The target was an NTF2-related export protein from Chelicerata: MTDKRSKVDLSGQSGIDFSKLFYETMDKKRHLVSNLYLDTATLVWNGNPYQGKENISKFYETLPVSSTDIRSVDAQPILDEYVQGQTTVLVSVSGIVKFTGRSSTLYSESFLLTAQQGSSGNVWKIVSDCFRFHETLS

The starting binder was a nanobody (VHH): DVQLQASGGGSVQAGGSLRLSCVASQNISDIPLMGWYRQVPGSQRERVALIFVIVKIYAGSVEGRFTISRDNAKNSIYLQMNNLKPEDSAVYYCRAFKKGSYWGQGTQVTVSS

Predicted complex (target, then binder):
Amino acid sequence: MTDKRSKVDLSGQSGIDFSKLFYETMDKKRHLVSNLYLDTATLVWNGNPYQGKENISKFYETLPVSSTDIRSVDAQPILDEYVQGQTTVLVSVSGIVKFTGRSSTLYSESFLLTAQQGSSGNVWKIVSDCFRFHETLS
Amino acid sequence: DVQLQASGGGSVQAGGSLRLSCVASQNISDIPLMGWYRQVPGSQRERVALIFVIVKIYAGSVEGRFTISRDNAKNSIYLQMNNLKPEDSAVYYCRAFKKGSYWGQGTQVTVSS
Repeated sequence: MTDKRSKVDLSGQSGIDFSKLFYETMDKKRHLVSNLYLDTATLVWNGNPYQGKENISKFYETLPVSSTDIRSVDAQPILDEYVQGQTTVLVSVSGIVKFTGRSSTLYSESFLLTAQQGSSGNVWKIVSDCFRFHETLS
Repeated sequence: DVQLQASGGGSVQAGGSLRLSCVASQNISDIPLMGWYRQVPGSQRERVALIFVIVKIYAGSVEGRFTISRDNAKNSIYLQMNNLKPEDSAVYYCRAFKKGSYWGQGTQVTVSS
């Protein structure tokens, strides 16, 4: 048993910086991407739900190698009494993804992120994630 | 722009129930995060419930009594409010989080003791 997952810490990061890290990890270090998620996180991937970090990790390992081109990122903070002492941010991404063996495809992805104050700054984690394919580019 | 139309408010006695509806002008399949807020005169709007696709998040004061739900086919979200208390009296607003934020017109909820 090895802990190949490494914690990815994002001190003072914007949604743009998080998105870049996420897709670099997804494209080049797939085995580490689940470390960006809370243990209890939910992913909905093209309408298919995956509950919990371990199930999300198993799903991601089934996907081919990918190359992602981010086209837009929008981030907005959410004022939320629920998350006391934490910042909750909605990050909305659109772009183009190319999975090996398939045509380049437009996608959108939304992250609900939370940050907790740590000893060396904020640590960003995904609470919920929604990914959708749109039309394939020919 | 997203236009939102909230409805379903009214007067009810404590312990009663109401169901709020919010209909969007465009396909909410493209708007993963929506929610309900409420406002008492003289105060800022406060979050009541959010729904991110299937994940539901509630303010502590309403958890267990209120249920948010989403029907993409009807471009709507709902708030089922049970066991209502006088402190739940407020104007309720629905909100959509797209690029920026969009608000519906409020619907008044009045709970009498």

The site lay mainly on the target's β-strands and adjoining loops. Numbering is sequential along each chain. The binder's CDR2 rested on target strand residues including Thr42, Val44, Leu112 and Cys130, while CDR1 and CDR3 shared target Ile78 and Leu90 and reached target Arg132 and Gln76, respectively. The binder's framework Arg47 formed a salt bridge with target Asp80. All structures and outcomes here were computed, and real binding may differ.

The first candidate carried F52L in CDR2, where the phenylalanine had lain against target Leu90, Ser110, Leu112, Ser128, Asp129 and Cys130. It was predicted to impair binding severely, and no reliable placement of the binder emerged. Leucine is hydrophobic too, but probably could not reproduce the fit of the flat ring.

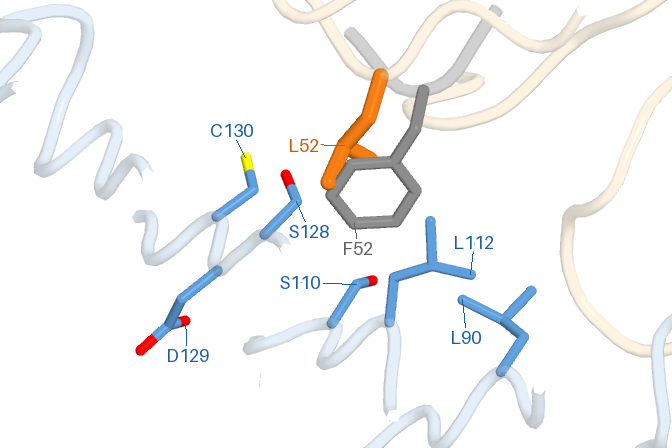
F52L, with the old side chain in gray, the new one in orange, and target Leu90, Ser110, Leu112, Ser128, Asp129 and Cys130 in blue. The close-ups each come from a single predicted structure, whose polar contacts are dashed; the text goes by what most predictions agree on, which may be fewer bonds.

In CDR1, L33F replaced a leucine that touched target Ile78 and Leu90. Predicted binding was greatly impaired relative to the starting design. The binder's position became uncertain, perhaps because this hydrophobic patch required leucine's particular shape.

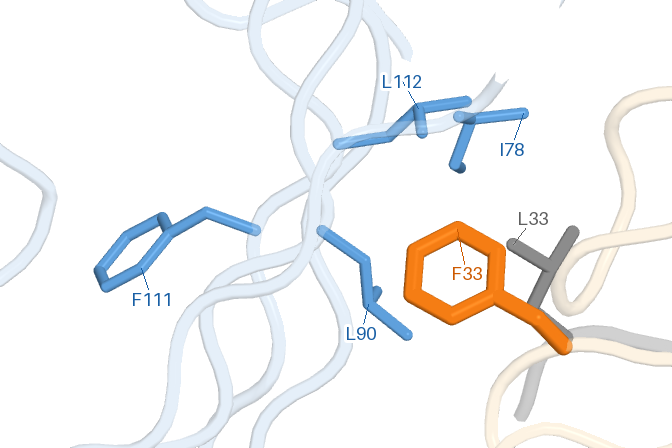
L33F laid onto the earlier design's pose, with target Ile78, Leu90, Phe111 and Leu112.

D30S/L33I removed the salt bridge from binder Asp30 to target Arg132 and altered the leucine beside target Ile78 and Leu90. The pair was predicted to impair binding sharply and gave no dependable complex. Lost charge, altered branching or both could have been responsible.

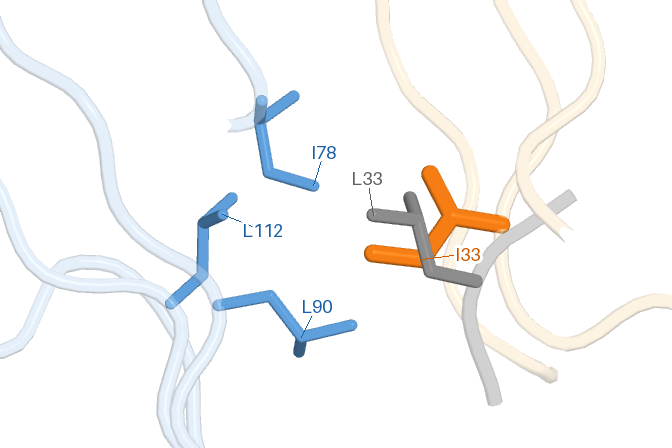
L33I beside target Ile78, Leu90 and Leu112.

Y58M/K99N changed CDR2 Tyr58, which had no consistent target contact, and CDR3 Lys99, which grazed target Asp74. A large impairment of binding was predicted, with no settled pose. The sparse original contacts did not explain this result.

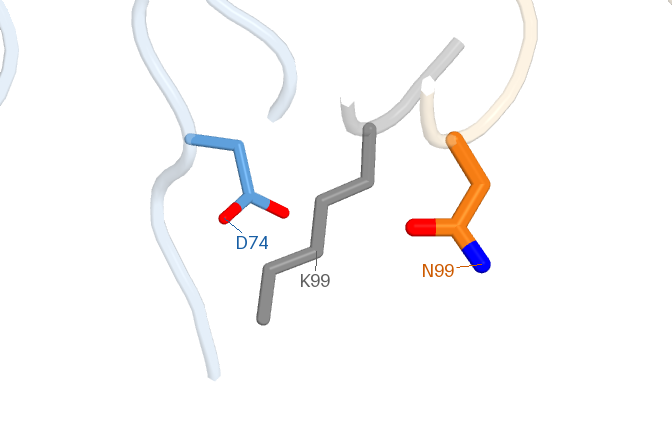
K99N near target Asp74.

F52W enlarged the ring that covered the target's strands around Leu112 and Cys130. This was predicted to impair binding heavily, and the binder could not be placed with confidence. Alongside F52L, the result suggested that size and shape mattered more here than aromatic or hydrophobic character alone.

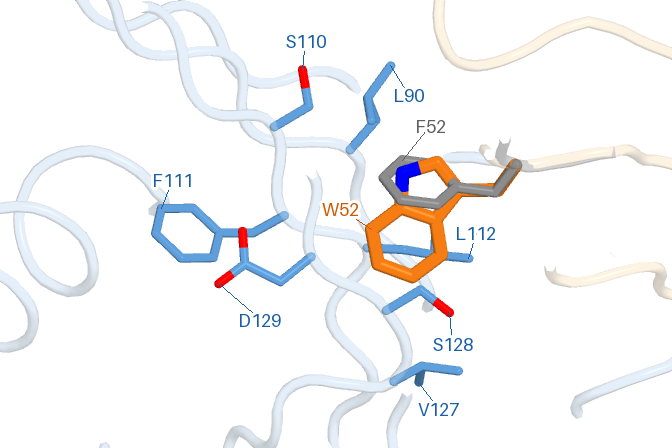
F52W superimposed on the earlier pose, with target residues including Leu90, Ser110, Leu112 and Ser128.

F52K/I57Y put lysine at that same strand-facing position and replaced CDR2 Ile57, which brushed target Leu112. Modelled binding was much impaired, leaving no trustworthy contacts. Losing the ring and bringing a charge near the target's leucines were plausible costs, although the tyrosine's part could not be separated.

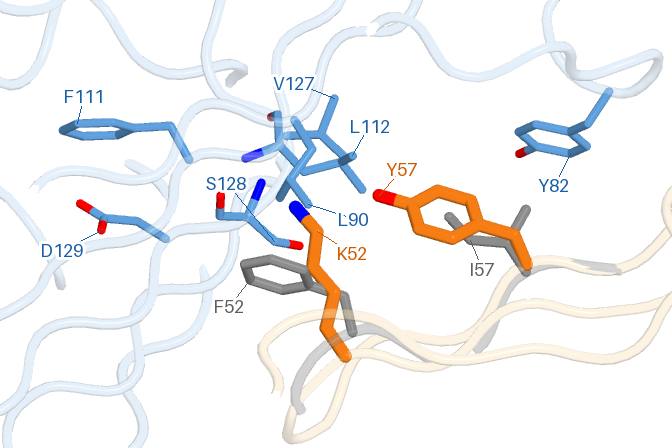
F52K/I57Y laid onto the earlier pose, with target residues including Tyr82, Leu90, Leu112 and Asp129.

P32Q exchanged the CDR1 proline resting on target Ser110 for glutamine. The substitution was predicted to impair binding. Gln32 only skimmed Ser110, and although binder Ile54 gained contact with target Pro49, binder Phe52 lost target Leu90 and Leu112, and binder Val53 lost target Val44. Proline's rigidity may have held CDR1 in a shape that also let CDR2 seat well.

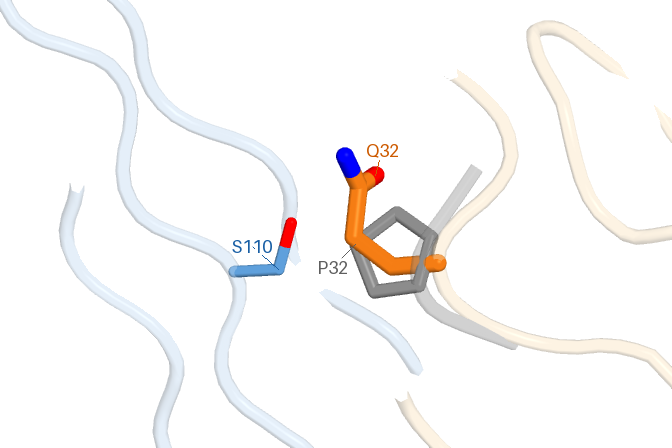
P32Q next to target Ser110.

L33I was then made alone, still on the starting design, at the contact with target Ile78 and Leu90. It was predicted to impair binding drastically and left the pose unresolved. This substitution was therefore sufficient for a large loss without D30S. Isoleucine matches leucine in size but branches closer to the backbone, which again pointed to shape.

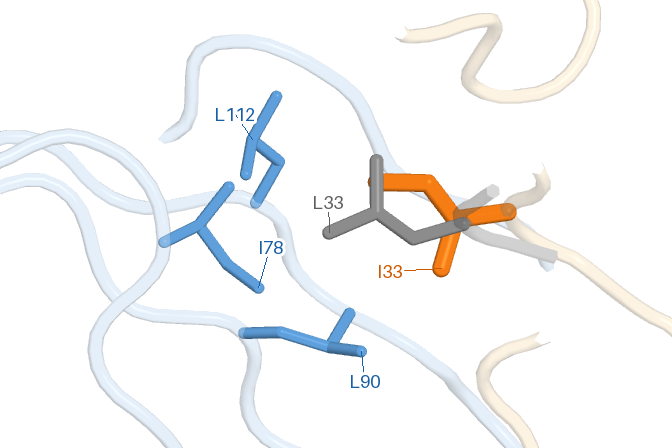
L33I with target Ile78, Leu90 and Leu112.

V55T changed a CDR2 valine that lay against target Thr42. It was predicted to improve binding, and this candidate became the best design so far. Thr55 formed a hydrogen bond to target Ser128 in place of the earlier contact. Threonine keeps valine's outline while swapping a methyl for a hydroxyl, which probably suited this polar part of the site.

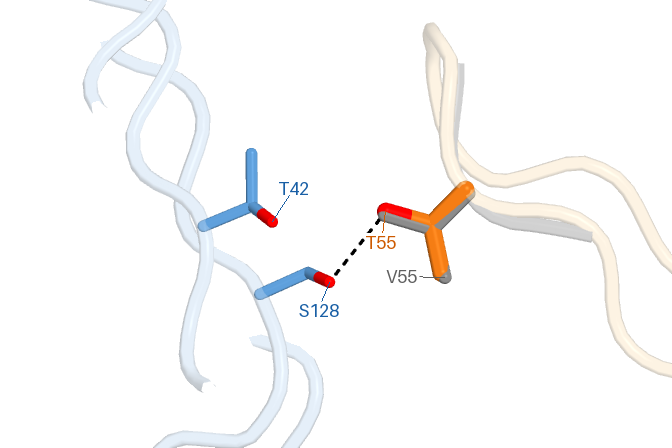
V55T with target Thr42 and Ser128.

With Thr55 carried forward, L33I/V53L altered the leucine on target Ile78 and Leu90 and the CDR2 valine on target Val44 and Cys130. The prediction was for greatly impaired binding, without a credible arrangement of the complex. Because L33I had done as much alone, little could be inferred about V53L.

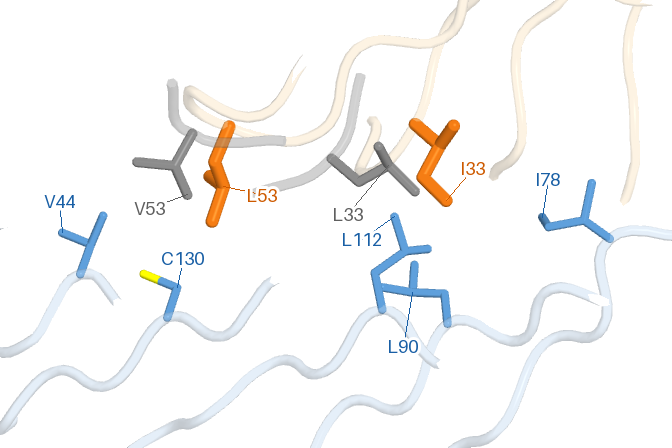
L33I/V53L among target Val44, Ile78, Leu90, Leu112 and Cys130.

P32L/R95Y replaced the proline on target Ser110 and CDR3 Arg95, which lightly touched target Gln76. Together they were predicted to impair binding. Leu32 and Tyr95 made only marginal contact with target Ser110 and Ile78, respectively. Binder Phe52 also lost target Asp129 and Cys130, and binder Phe97 lost target Ile78. The disturbance at Phe52 recalled P32Q and fitted a structural role for proline, though R95Y may have contributed.

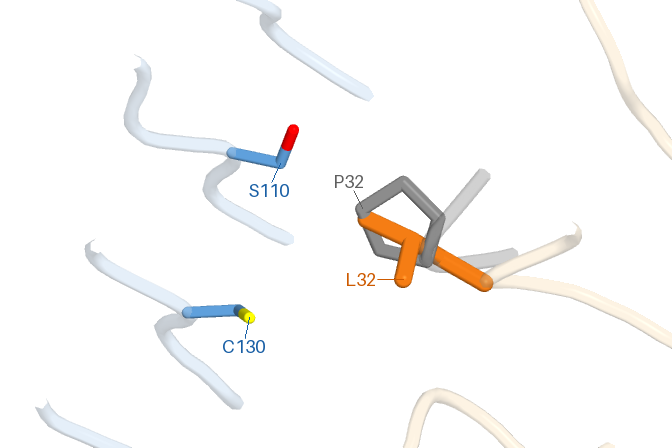
P32L near target Ser110 and Cys130.

S29L lengthened a CDR1 residue that just reached target Arg132. Predicted binding improved, so Leu29 joined Thr55 in the best design so far. The leucine lay against Arg132, and its backbone formed a hydrogen bond to that residue. Arginine offers a nonpolar stalk as well as a charged tip, and covering more of it may have helped.

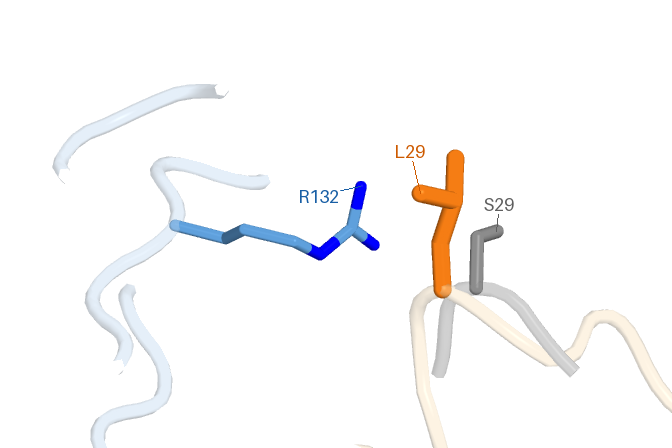
S29L beside target Arg132.

On this updated design, F52L again replaced the ring seated among target Leu90, Leu112, Cys130 and their neighbors. As before, it was predicted to impair binding severely, with no reliable pose. The gains at binder positions 29 and 55 apparently could not compensate for losing phenylalanine.

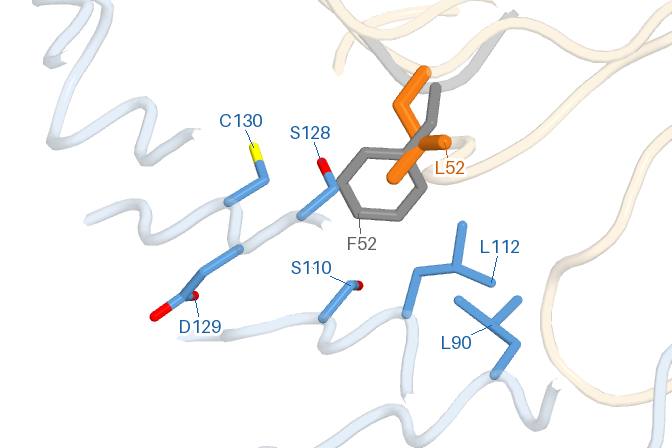
F52L with target Leu90, Ser110, Leu112, Ser128, Asp129 and Cys130.

L29F changed the residue that both packed against and hydrogen-bonded to target Arg132. Compared with the best design so far, it was predicted to impair binding, and Leu29 stayed. Phe29 kept the packing but lost the backbone hydrogen bond, possibly because the bulkier ring shifted the loop.

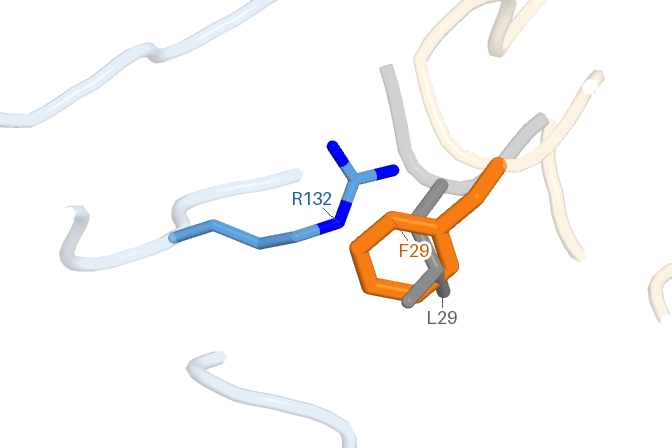
L29F beside target Arg132.

F52I placed isoleucine where the CDR2 ring had spanned target Leu90, Leu112, Cys130 and nearby strand residues. A large impairment of binding was predicted, and the binder's placement was uncertain. Like leucine, this branched aliphatic side chain probably could not match the broad, flat face of phenylalanine.

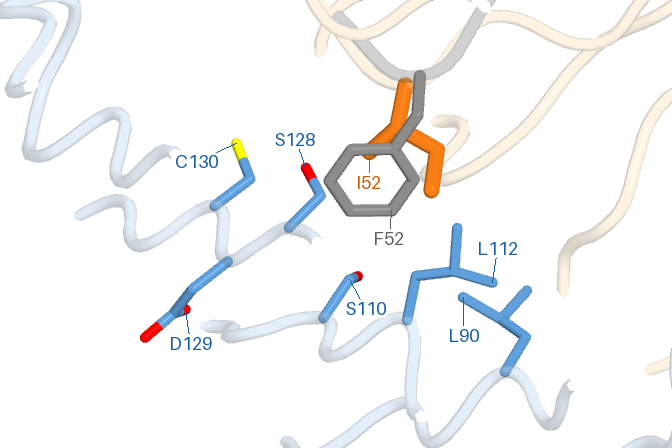
F52I with target Leu90, Ser110, Leu112, Ser128, Asp129 and Cys130.

D30W/K99R replaced the aspartate paired with target Arg132 and the lysine grazing target Asp74. This candidate was predicted to improve binding, and both substitutions were kept. Trp30 lay against target Arg132 and His134, while Arg99 lightly touched target Ser72, Asp74 and Gln76. The salt bridge and the backbone hydrogen bond from binder Leu29 both disappeared. A broad indole ring can pack well with arginine and histidine and may have outweighed those losses, but neither substitution was tested alone.

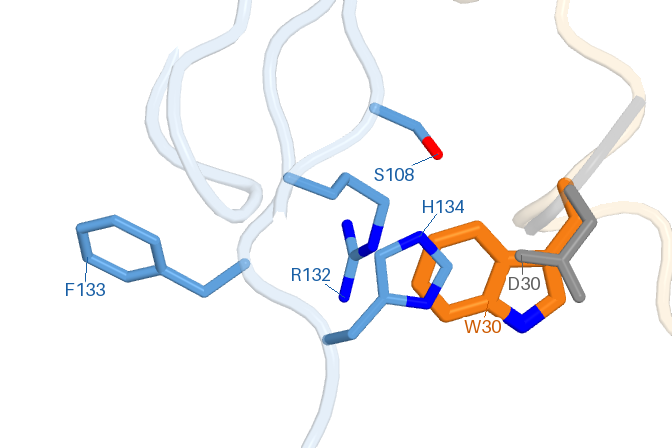
D30W with target Ser108, Arg132, Phe133 and His134.

F52V/T55L changed the phenylalanine on the target's strands and the threonine hydrogen-bonded to target Ser128. Against the best design so far, the pair was predicted to impair binding greatly, and no dependable complex emerged. Valine probably covered too little of the ring's site, and leucine has no hydroxyl to offer Ser128, though the two effects could not be separated.

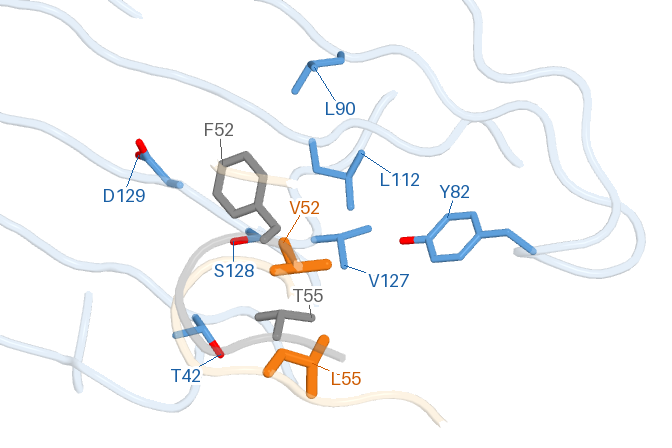
F52V/T55L with target residues including Thr42, Leu90, Leu112 and Ser128.

The best design overall carried S29L/D30W/V55T/K99R. It was predicted to bind far better than the starting design, and its interface was modelled with confidence. Its sequence was: DVQLQASGGGSVQAGGSLRLSCVASQNILWIPLMGWYRQVPGSQRERVALIFVITKIYAGSVEGRFTISRDNAKNSIYLQMNNLKPEDSAVYYCRAFKRGSYWGQGTQVTVSS

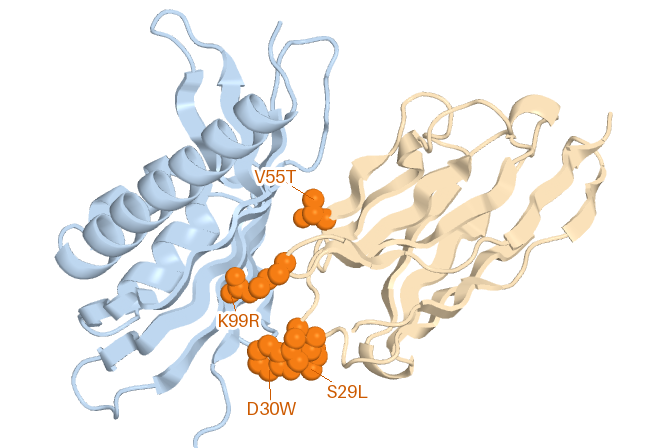
The final complex, with the target in pale blue, the binder in pale orange and the side chains that differ from the start as orange spheres.

For this target, the predictions favored a closely fitted hydrophobic center: binder Phe52 on the strands around target Leu90, Leu112 and Cys130, and binder Leu33 on target Ile78 and Leu90. Every candidate that altered either residue fared far worse, so even conservative substitutions there appeared best avoided. Proline was preferred at binder position 32, perhaps for the loop shape it set. Binder Val53, Ile54, Phe97 and Arg47 added packing, and the Gly100 backbone hydrogen-bonded to target Gln76, although none of these was varied alone.

The predicted gains came around that center. They favored a small hydroxyl-bearing threonine at binder position 55 to meet target Ser128, and leucine over serine or phenylalanine at position 29 beside target Arg132. They also favored tryptophan at binder position 30, against target Arg132 and His134, in combination with arginine at position 99. Sparse contact did not mark a position as safe to change, since Y58M/K99N was predicted to impair binding greatly.